A valine on an exposed β-strand marks the binding site on this target, a thermonuclease family protein from Campylobacter. The starting design, a 69-residue minibinder, gathers several hydrophobic side chains around it. All structures here are models, and the effects on binding are computed estimates that no experiment has tested.

Target: MILQDKQQIKVRLFGIDAPELKQPYGKKSKQFLANLIAGEVVEVEENGKDRYKRTLGIIHFKGQDINAQMVLNGYAWAYVKYSRIYVDQEKTAREKKRGLWQSSNPTPPWKWRKR

Starting design: MRGYYLVLSEEMFKVFKKEYGLKYEFESISAKGFDAAFPISEEKAEEILSLKSGSSEERIERIKEIFNQ

Predicted starting complex, target first:
Amino acid sequence: MILQDKQQIKVRLFGIDAPELKQPYGKKSKQFLANLIAGEVVEVEENGKDRYKRTLGIIHFKGQDINAQMVLNGYAWAYVKYSRIYVDQEKTAREKKRGLWQSSNPTPPWKWRKR
Amino acid sequence: MRGYYLVLSEEMFKVFKKEYGLKYEFESISAKGFDAAFPISEEKAEEILSLKSGSSEERIERIKEIFNQ
């Protein structure tokens, strides 16, 4: 079996919206996720596909919901337009001023994209 | 529905690209998800997850061997 016969897939994290790469905390959010799962085997709980046919998933690793960890630690917003699954994690991150919530008025990514 | 995926690190990607001629640039992980993930069987996932700690190079070589079985 050779690698060229295996289909690489794209997975997007369901229910969260992280800063864009050039947005404040964008690189930190990328690094946080990479530190958790790069080079690892993860379990993906598939939750449909987006309009571009990319898999939407909840990532499980070492007994933890990685999507939840992104929000809980202030590296992403709960994306309530699509799901309320992580609103409690966002509330905790805001209250404890974690990650991106150290800023008093962070611009959410959906607004950043409209700039 | 759940499945197992091998998520490449940048170091693993360089090794796999050189060995197998992958044509992608490395953008395997972003804050929105990951692009360099390969579905793997549960058997292979269990083998990789059971690997003991070792040097990065040793781990990558073992993963490469398992992935290509």

That valine is target Val41. The binder's first strand pairs with the target backbone from Gly39 to Glu46, while its second strand and the preceding loop run along target Ile9 to Leu13. Each round mutates the working design, the best so far, and is judged against it.

Round 1 makes M1A+K32E+L49K, and predicted binding is essentially unchanged. In the binder's loop, Lys32 forms salt bridges with target Asp17 and Glu20 but lies near target Arg113. Glutamate reverses the arrangement, pairing with target Arg12 and Arg113 while facing the acids, so this mixed patch seems to offer either charge both attraction and repulsion. Binder Ala1 and Lys49 keep their predecessors' contacts. The starting design stays.

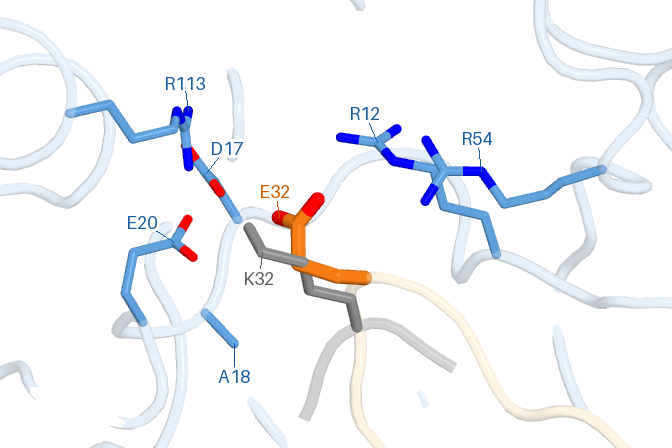
K32E near target Arg12, Asp17, Glu20 and Arg113, with the old side chain gray, the new one orange and target residues blue. Dashes in these pictures mark polar contacts in a single prediction; some don't hold up in repeat predictions, and the text doesn't count them.

With M12K+D35N+L49R, round 2 ranks far lower and gives no reliable complex. Binder Met12, in the first helix, normally rests against target Gly39, where a lysine's charge may be poorly accommodated. Binder Asp35 also gives up the charge that paired with target Arg12, and an arginine replaces binder Leu49 beside target Val41. These effects cannot be separated.

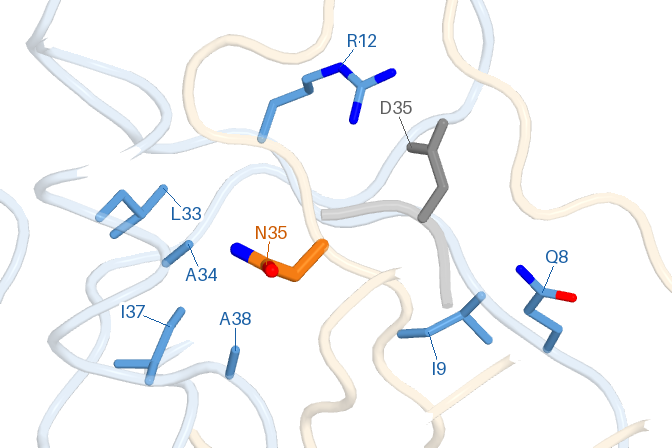
D35N, laid onto the earlier pose, near target Gln8, Ile9 and Arg12.

Round 3, G3P+F34L+D35S, ranks about level and is not adopted. Binder Pro3 retains the backbone hydrogen bond to target Val44. On the binder's second strand, Leu34 covers target Val11, Ile37 and Ile59 as phenylalanine did, and adds target Leu13. Binder Ser35 loses the salt bridge to target Arg12, which therefore appears dispensable in this combination.

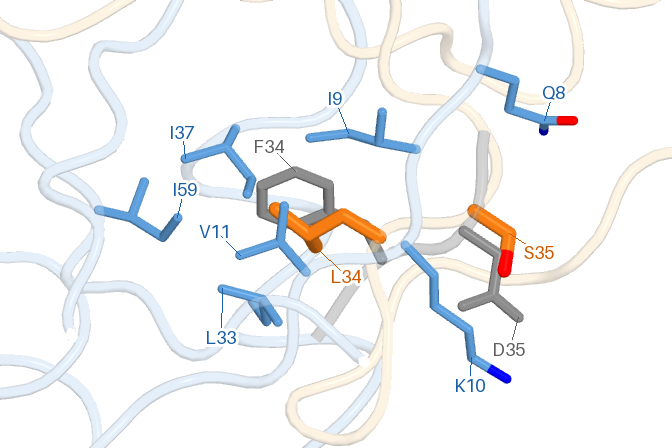
F34L and D35S with target Gln8, Lys10, Val11, Ile37 and Ile59.

Y5N+F38A+A45F, in round 4, is expected to be a much weaker binder, and the model cannot place it with confidence. Binder Tyr5 had covered target Ile9 and Val44, and binder Phe38 had lain along target Lys6 to Gln8. Removing both rings probably strips packing from both strands, while the bulky Phe45 may crowd the binder's second helix.

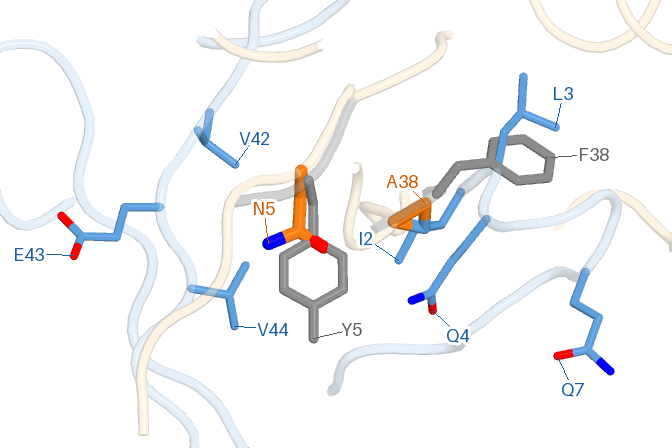
Y5N and F38A near target Leu3, Gln7, Val42 and Val44.

Round 5 introduces S9Y+S30L, and the modelled interface deteriorates. Both positions lie in binder loops. Tyr9 extends serine's contact with target Ala38 to target Gly39, while binder Leu30 only grazes the target helix. The backbone bond to target Ile9 moves from binder Ala37 to Ala36, but these small changes do not clearly explain the loss.

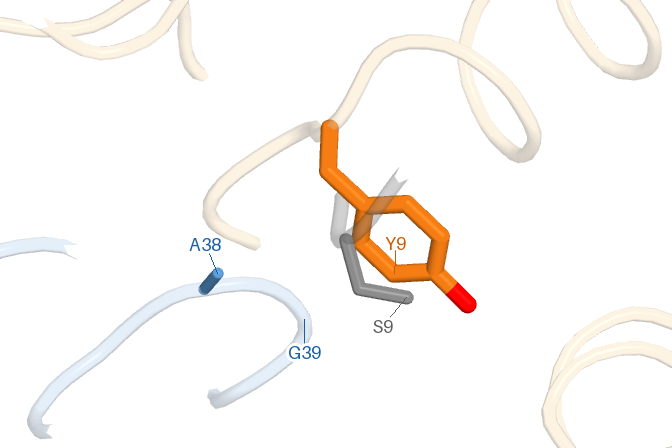
S9Y beside target Ala38 and Gly39.

In round 6, M12K+I29L is predicted to weaken binding sharply, leaving no dependable binding mode. Binder Ile29 had nestled against Leu33, Ala34 and Ala38 of the target, and leucine's different branching may fit less well. M12K, however, is shared with round 2, which casts suspicion on the lysine without isolating it.

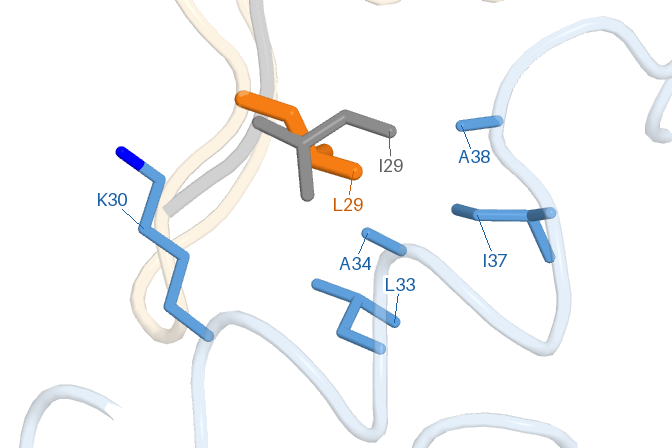
I29L near target Leu33, Ala34 and Ala38.

Y4K+Y5F+G33D ranks lower in round 7. Binder Lys4 still touches target Val41 but loses tyrosine's packing on target Glu43. Binder Phe5 keeps the hydrophobic contacts, yet without a hydroxyl it cannot hydrogen bond to target Glu46. A new salt bridge from binder Asp33 to target Arg54 apparently does not compensate.

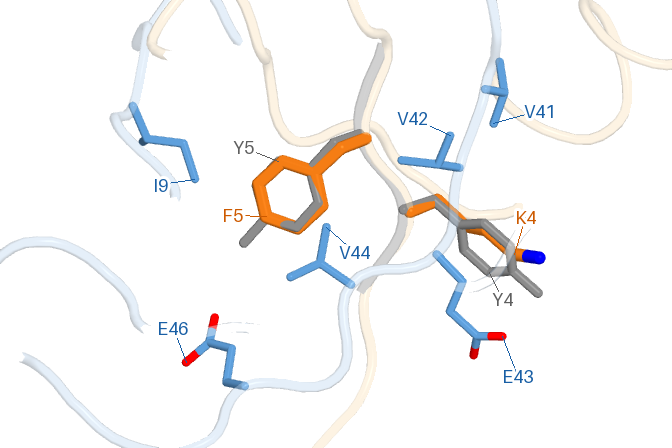
Y5F and Y4K with target Ile9, Val41, Glu43, Val44 and Glu46.

Round 8 tests L6R+K32F+F38Y, and predicted binding is greatly reduced, with no trustworthy arrangement of the chains. Binder Phe32 cannot replace lysine's salt bridges to target Asp17 and Glu20. Binder Arg6 brings charge to a strand position near target Val41, and binder Tyr38 adds a hydroxyl near target Gln8. Any of these could contribute.

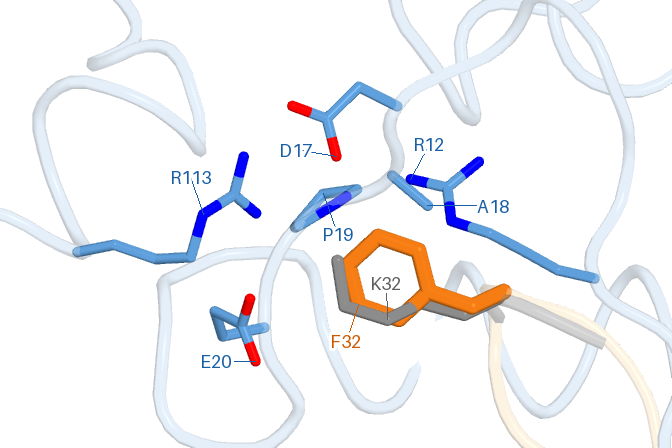
K32F among target Arg12, Asp17, Glu20 and Arg113.

Round 9 brings A31G+L49M+N68D, and the modelled interface improves. In the binder's third helix, Asn68 made little contact, whereas aspartate forms a salt bridge with target Lys6. Binder Gly31 gives up alanine's packing on target Ser29 but may let the loop settle more comfortably, and binder Met49 keeps the contact with target Val41. The credit is shared, and all three mutations enter the working design.

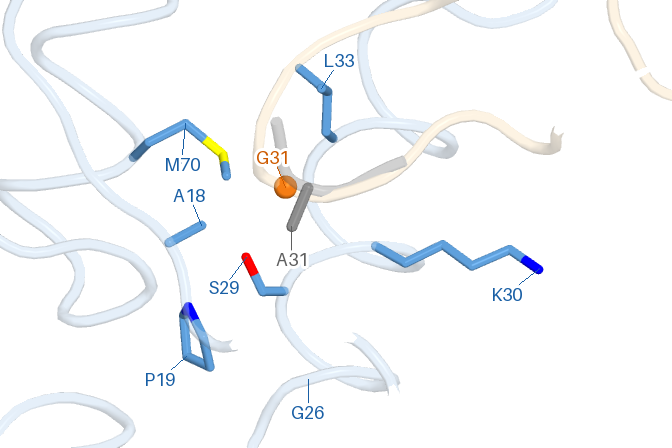
A31G near target Ala18, Ser29, Leu33 and Met70.

Y4F+F34K+I40L, in round 10, is expected to be a weaker binder. Binder Phe4 and Leu40 preserve their contacts, but binder Lys34 loses both the packing on target Val11, Leu13, Ile37 and Ile59 and the backbone bond to target Val11. Binder Lys32 also loses its backbone bond to target Leu13. A charge seems ill suited to this hydrophobic patch, which accepted leucine earlier.

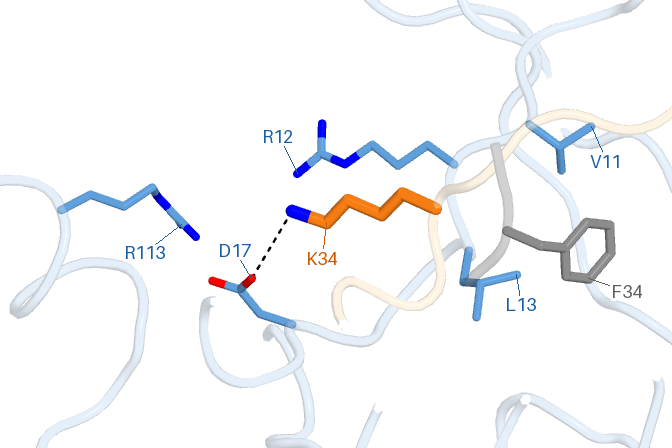
F34K, with the old binder laid onto the new pose, near target Val11, Arg12 and Leu13.

Round 11, Y5L+V7D+F67A, ranks much lower and yields no convincing complex. Binder Val7 had packed on target Ile37 and Val42 while its backbone bonded to target Gly39 and Glu40. Aspartate is costly to bury and a poor strand former, making it a plausible cause. The binder also loses the Tyr5 ring and the Phe67 ring that rested on target Lys6.

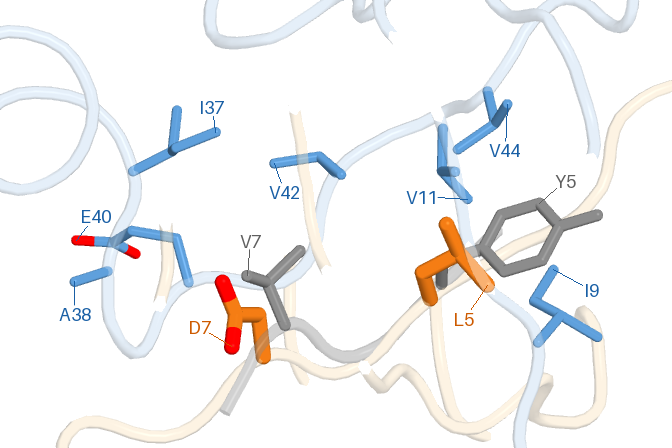
Y5L and V7D near target Ile9, Ile37, Val42 and Val44.

After L8I+D35E+D68E in round 12, predicted binding is about the same. Binder Ile8 remains peripheral, and binder Glu35 reproduces aspartate's contacts with target Gln8 and Lys10. Binder Glu68 loses the salt bridge to target Lys6 with no evident net cost, so that pair may not be essential. The working design is unchanged.

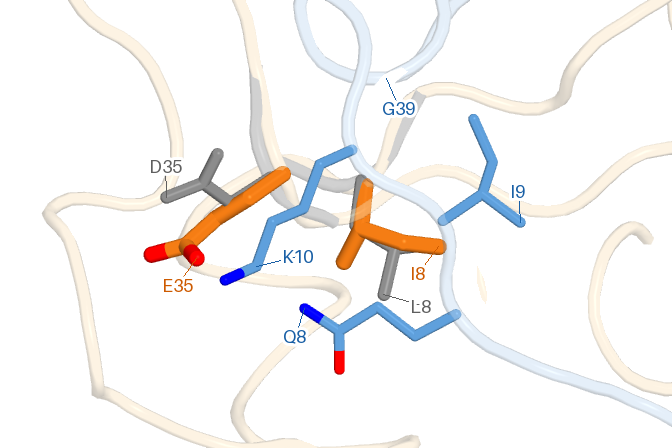
D35E and L8I with target Gln8, Lys10 and Gly39.

In round 13, F13H+F67L is predicted to strengthen binding. Binder Leu67 packs on target Leu3, where phenylalanine had leaned on target Lys6, and binder Phe16 joins it there. Binder Leu22 and Lys23 also gain contacts with target Gln4 and Asp5, respectively. Binder His13 makes no lasting contact, so the gain may reflect a better fit around the target's N-terminal segment. Both mutations are carried forward.

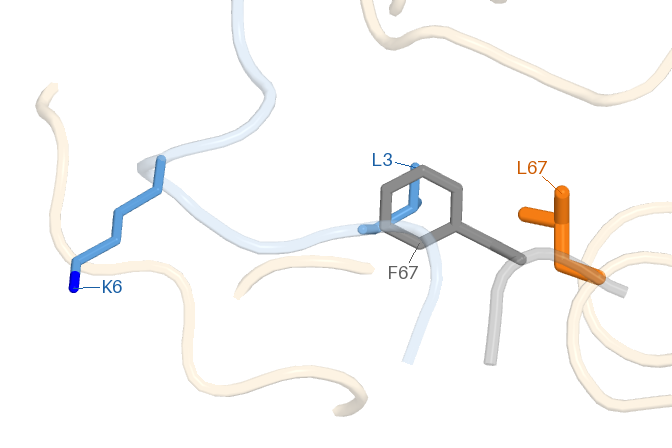
F67L with target Leu3 and Lys6.

Round 14 applies Y4F+L22F+E42K, and the design ranks higher. In a binder loop, Phe22 lies against target Gln7 and Gln8, where leucine had touched target Gln4, and its flat ring may suit those side chains. Binder Phe4 keeps tyrosine's packing, while binder Tyr5, Leu6 and Val7 gain contacts with target Val11, Val41 and Ile37, respectively. Binder Lys42 stays clear of the target, so any effect is probably indirect. All three join the working design.

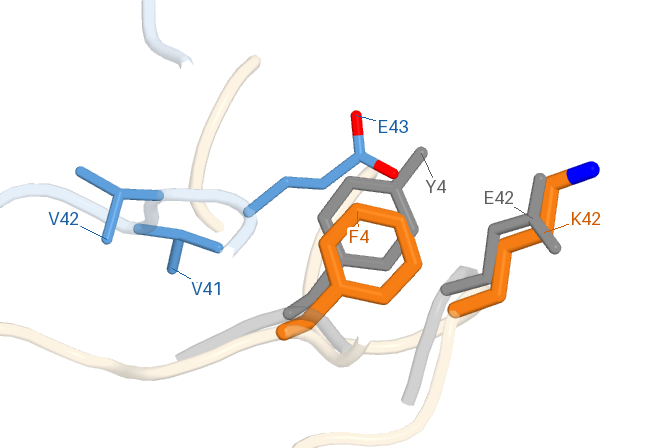
Y4F and E42K, with target Val41, Val42 and Glu43.

With E27Y+K32N in round 15, predicted binding is reduced. Binder Glu27 had paired with target Lys30, whereas tyrosine only brushes target Ala38. Binder Asn32 hydrogen bonds to target Asp17 and the backbone of target Ala18, but loses the salt bridge to target Glu20. Neutral contacts may be a poor exchange for these charge pairs.

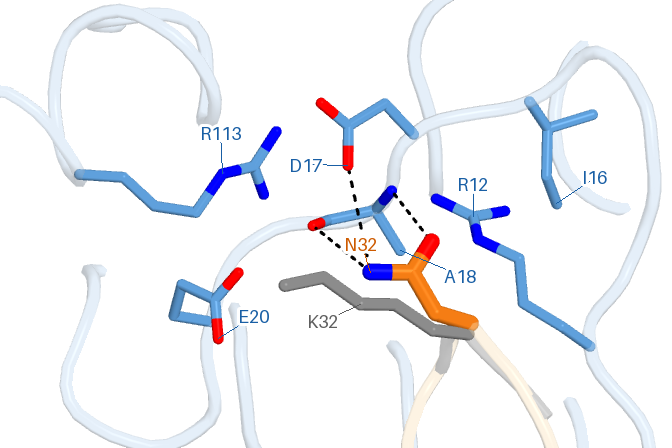
K32N with target Arg12, Asp17, Ala18 and Glu20.

Round 16 combines E27D+F34L+F38Y and is predicted to weaken binding. Binder Asp27 keeps the salt bridge to target Lys30, but binder Leu34 no longer reaches target Leu13 or Ile37. Binder Tyr38 gains a hydrogen bond to target Gln8 while losing the backbone bond to target Gln7 and the packing on target Ile9. Since F34L was tolerated in round 3, its effect may depend on the accompanying changes.

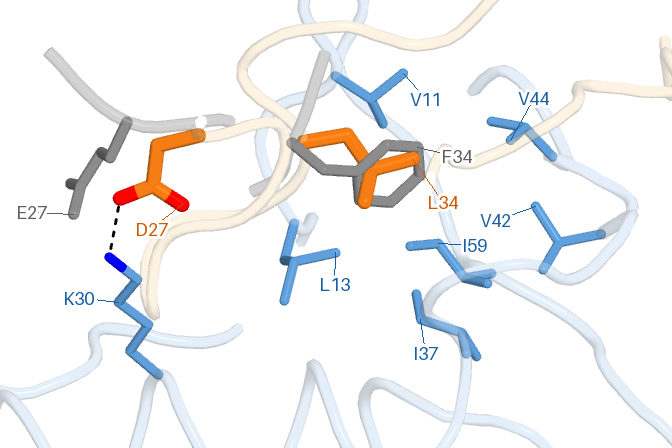
F34L and E27D with target Val11, Leu13, Lys30, Ile37 and Ile59.

A36D+R59A+D68S makes up round 17, and the modelled interface deteriorates severely. Binder Asp36 trades a backbone bond to target Ile9 for a hydrogen bond to target Gln8. In the binder's third helix, Ala59 abandons arginine's bonds to target Gly39 and Glu40, and Ser68 loses the pairing with target Lys6. Loosening the strand and helix together probably accounts for the drop.

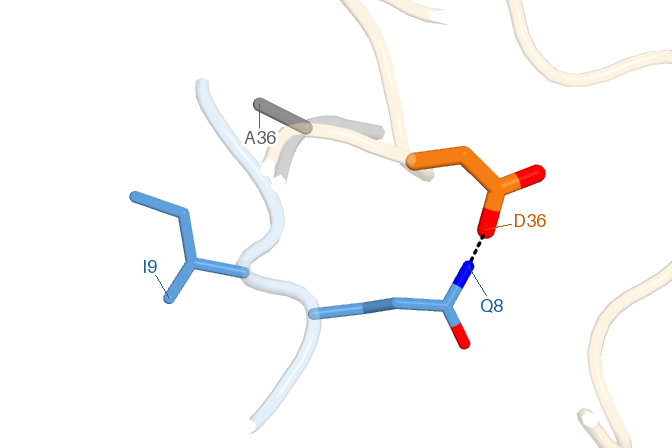
A36D beside target Gln8 and Ile9.

Round 18, Y5D+K32R, ranks far lower, and the binder shifts on the target. Binder Asp5 scarcely reaches target Ile9 and loses tyrosine's other contacts, including the backbone bond to target Val42. Binder Arg32 keeps its positive charge but now sits by target Arg12 and Arg113, without the salt bridge to target Glu20. Lost packing and repulsion may both contribute.

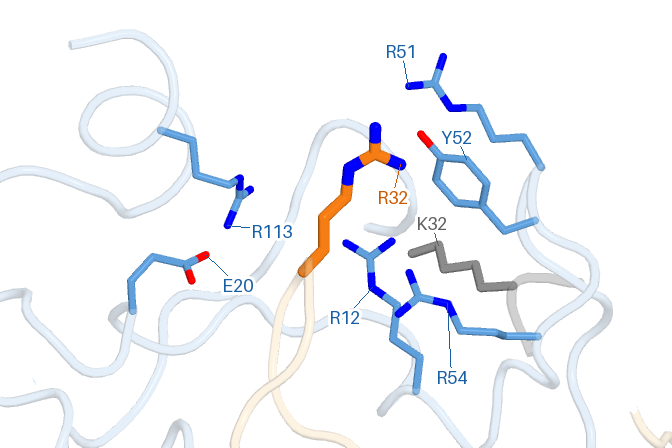
K32R, with the old binder laid onto the new pose, near target Arg12, Glu20 and Arg113.

The best design is that of round 14, carrying Y4F+F13H+L22F+A31G+E42K+L49M+F67L+N68D. It is expected to be a much stronger binder than the starting design, and its interface is modelled with confidence.

Final design: MRGFYLVLSEEMHKVFKKEYGFKYEFESISGKGFDAAFPISKEKAEEIMSLKSGSSEERIERIKEILDQ

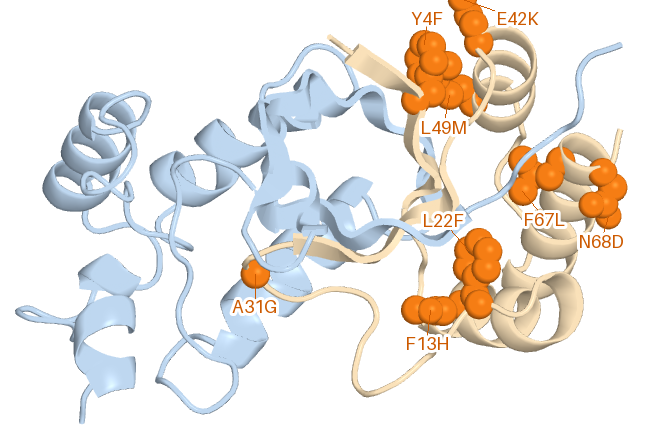
The final complex, with the target pale blue, the binder pale orange and the side chains that differ from the start as orange spheres.

The predictions favor a binder that pairs its backbone with both target strands and covers the adjoining hydrophobic surface. On the first binder strand, this means an aromatic ring at position 4 over target Val41, Tyr5 reaching target Ile9, Val44 and Glu46, and a compact hydrophobe at position 7. Every variant that replaced binder Tyr5 ranked lower, though always alongside other mutations. On the second binder strand, position 34 calls for a large hydrophobe, preferably phenylalanine, against target Val11, Leu13, Ile37 and Ile59. Phenylalanine is also favored at binder position 38, whereas position 35 accepts serine or either acid.

Around this core, the best-ranked combination has binder Met12 against target Gly39, Ile29 on the target helix, glycine at 31, and Phe22 and Leu67 along the target's N-terminal segment. Its charges meet opposite partners: binder Glu27 with target Lys30, binder Lys32 with target Glu20, binder Arg59 with target Glu40, and binder Asp68 with target Lys6. The models argue against placing charges at binder positions 5, 7, 12 and 34, and against trading backbone pairing for a side-chain hydrogen bond.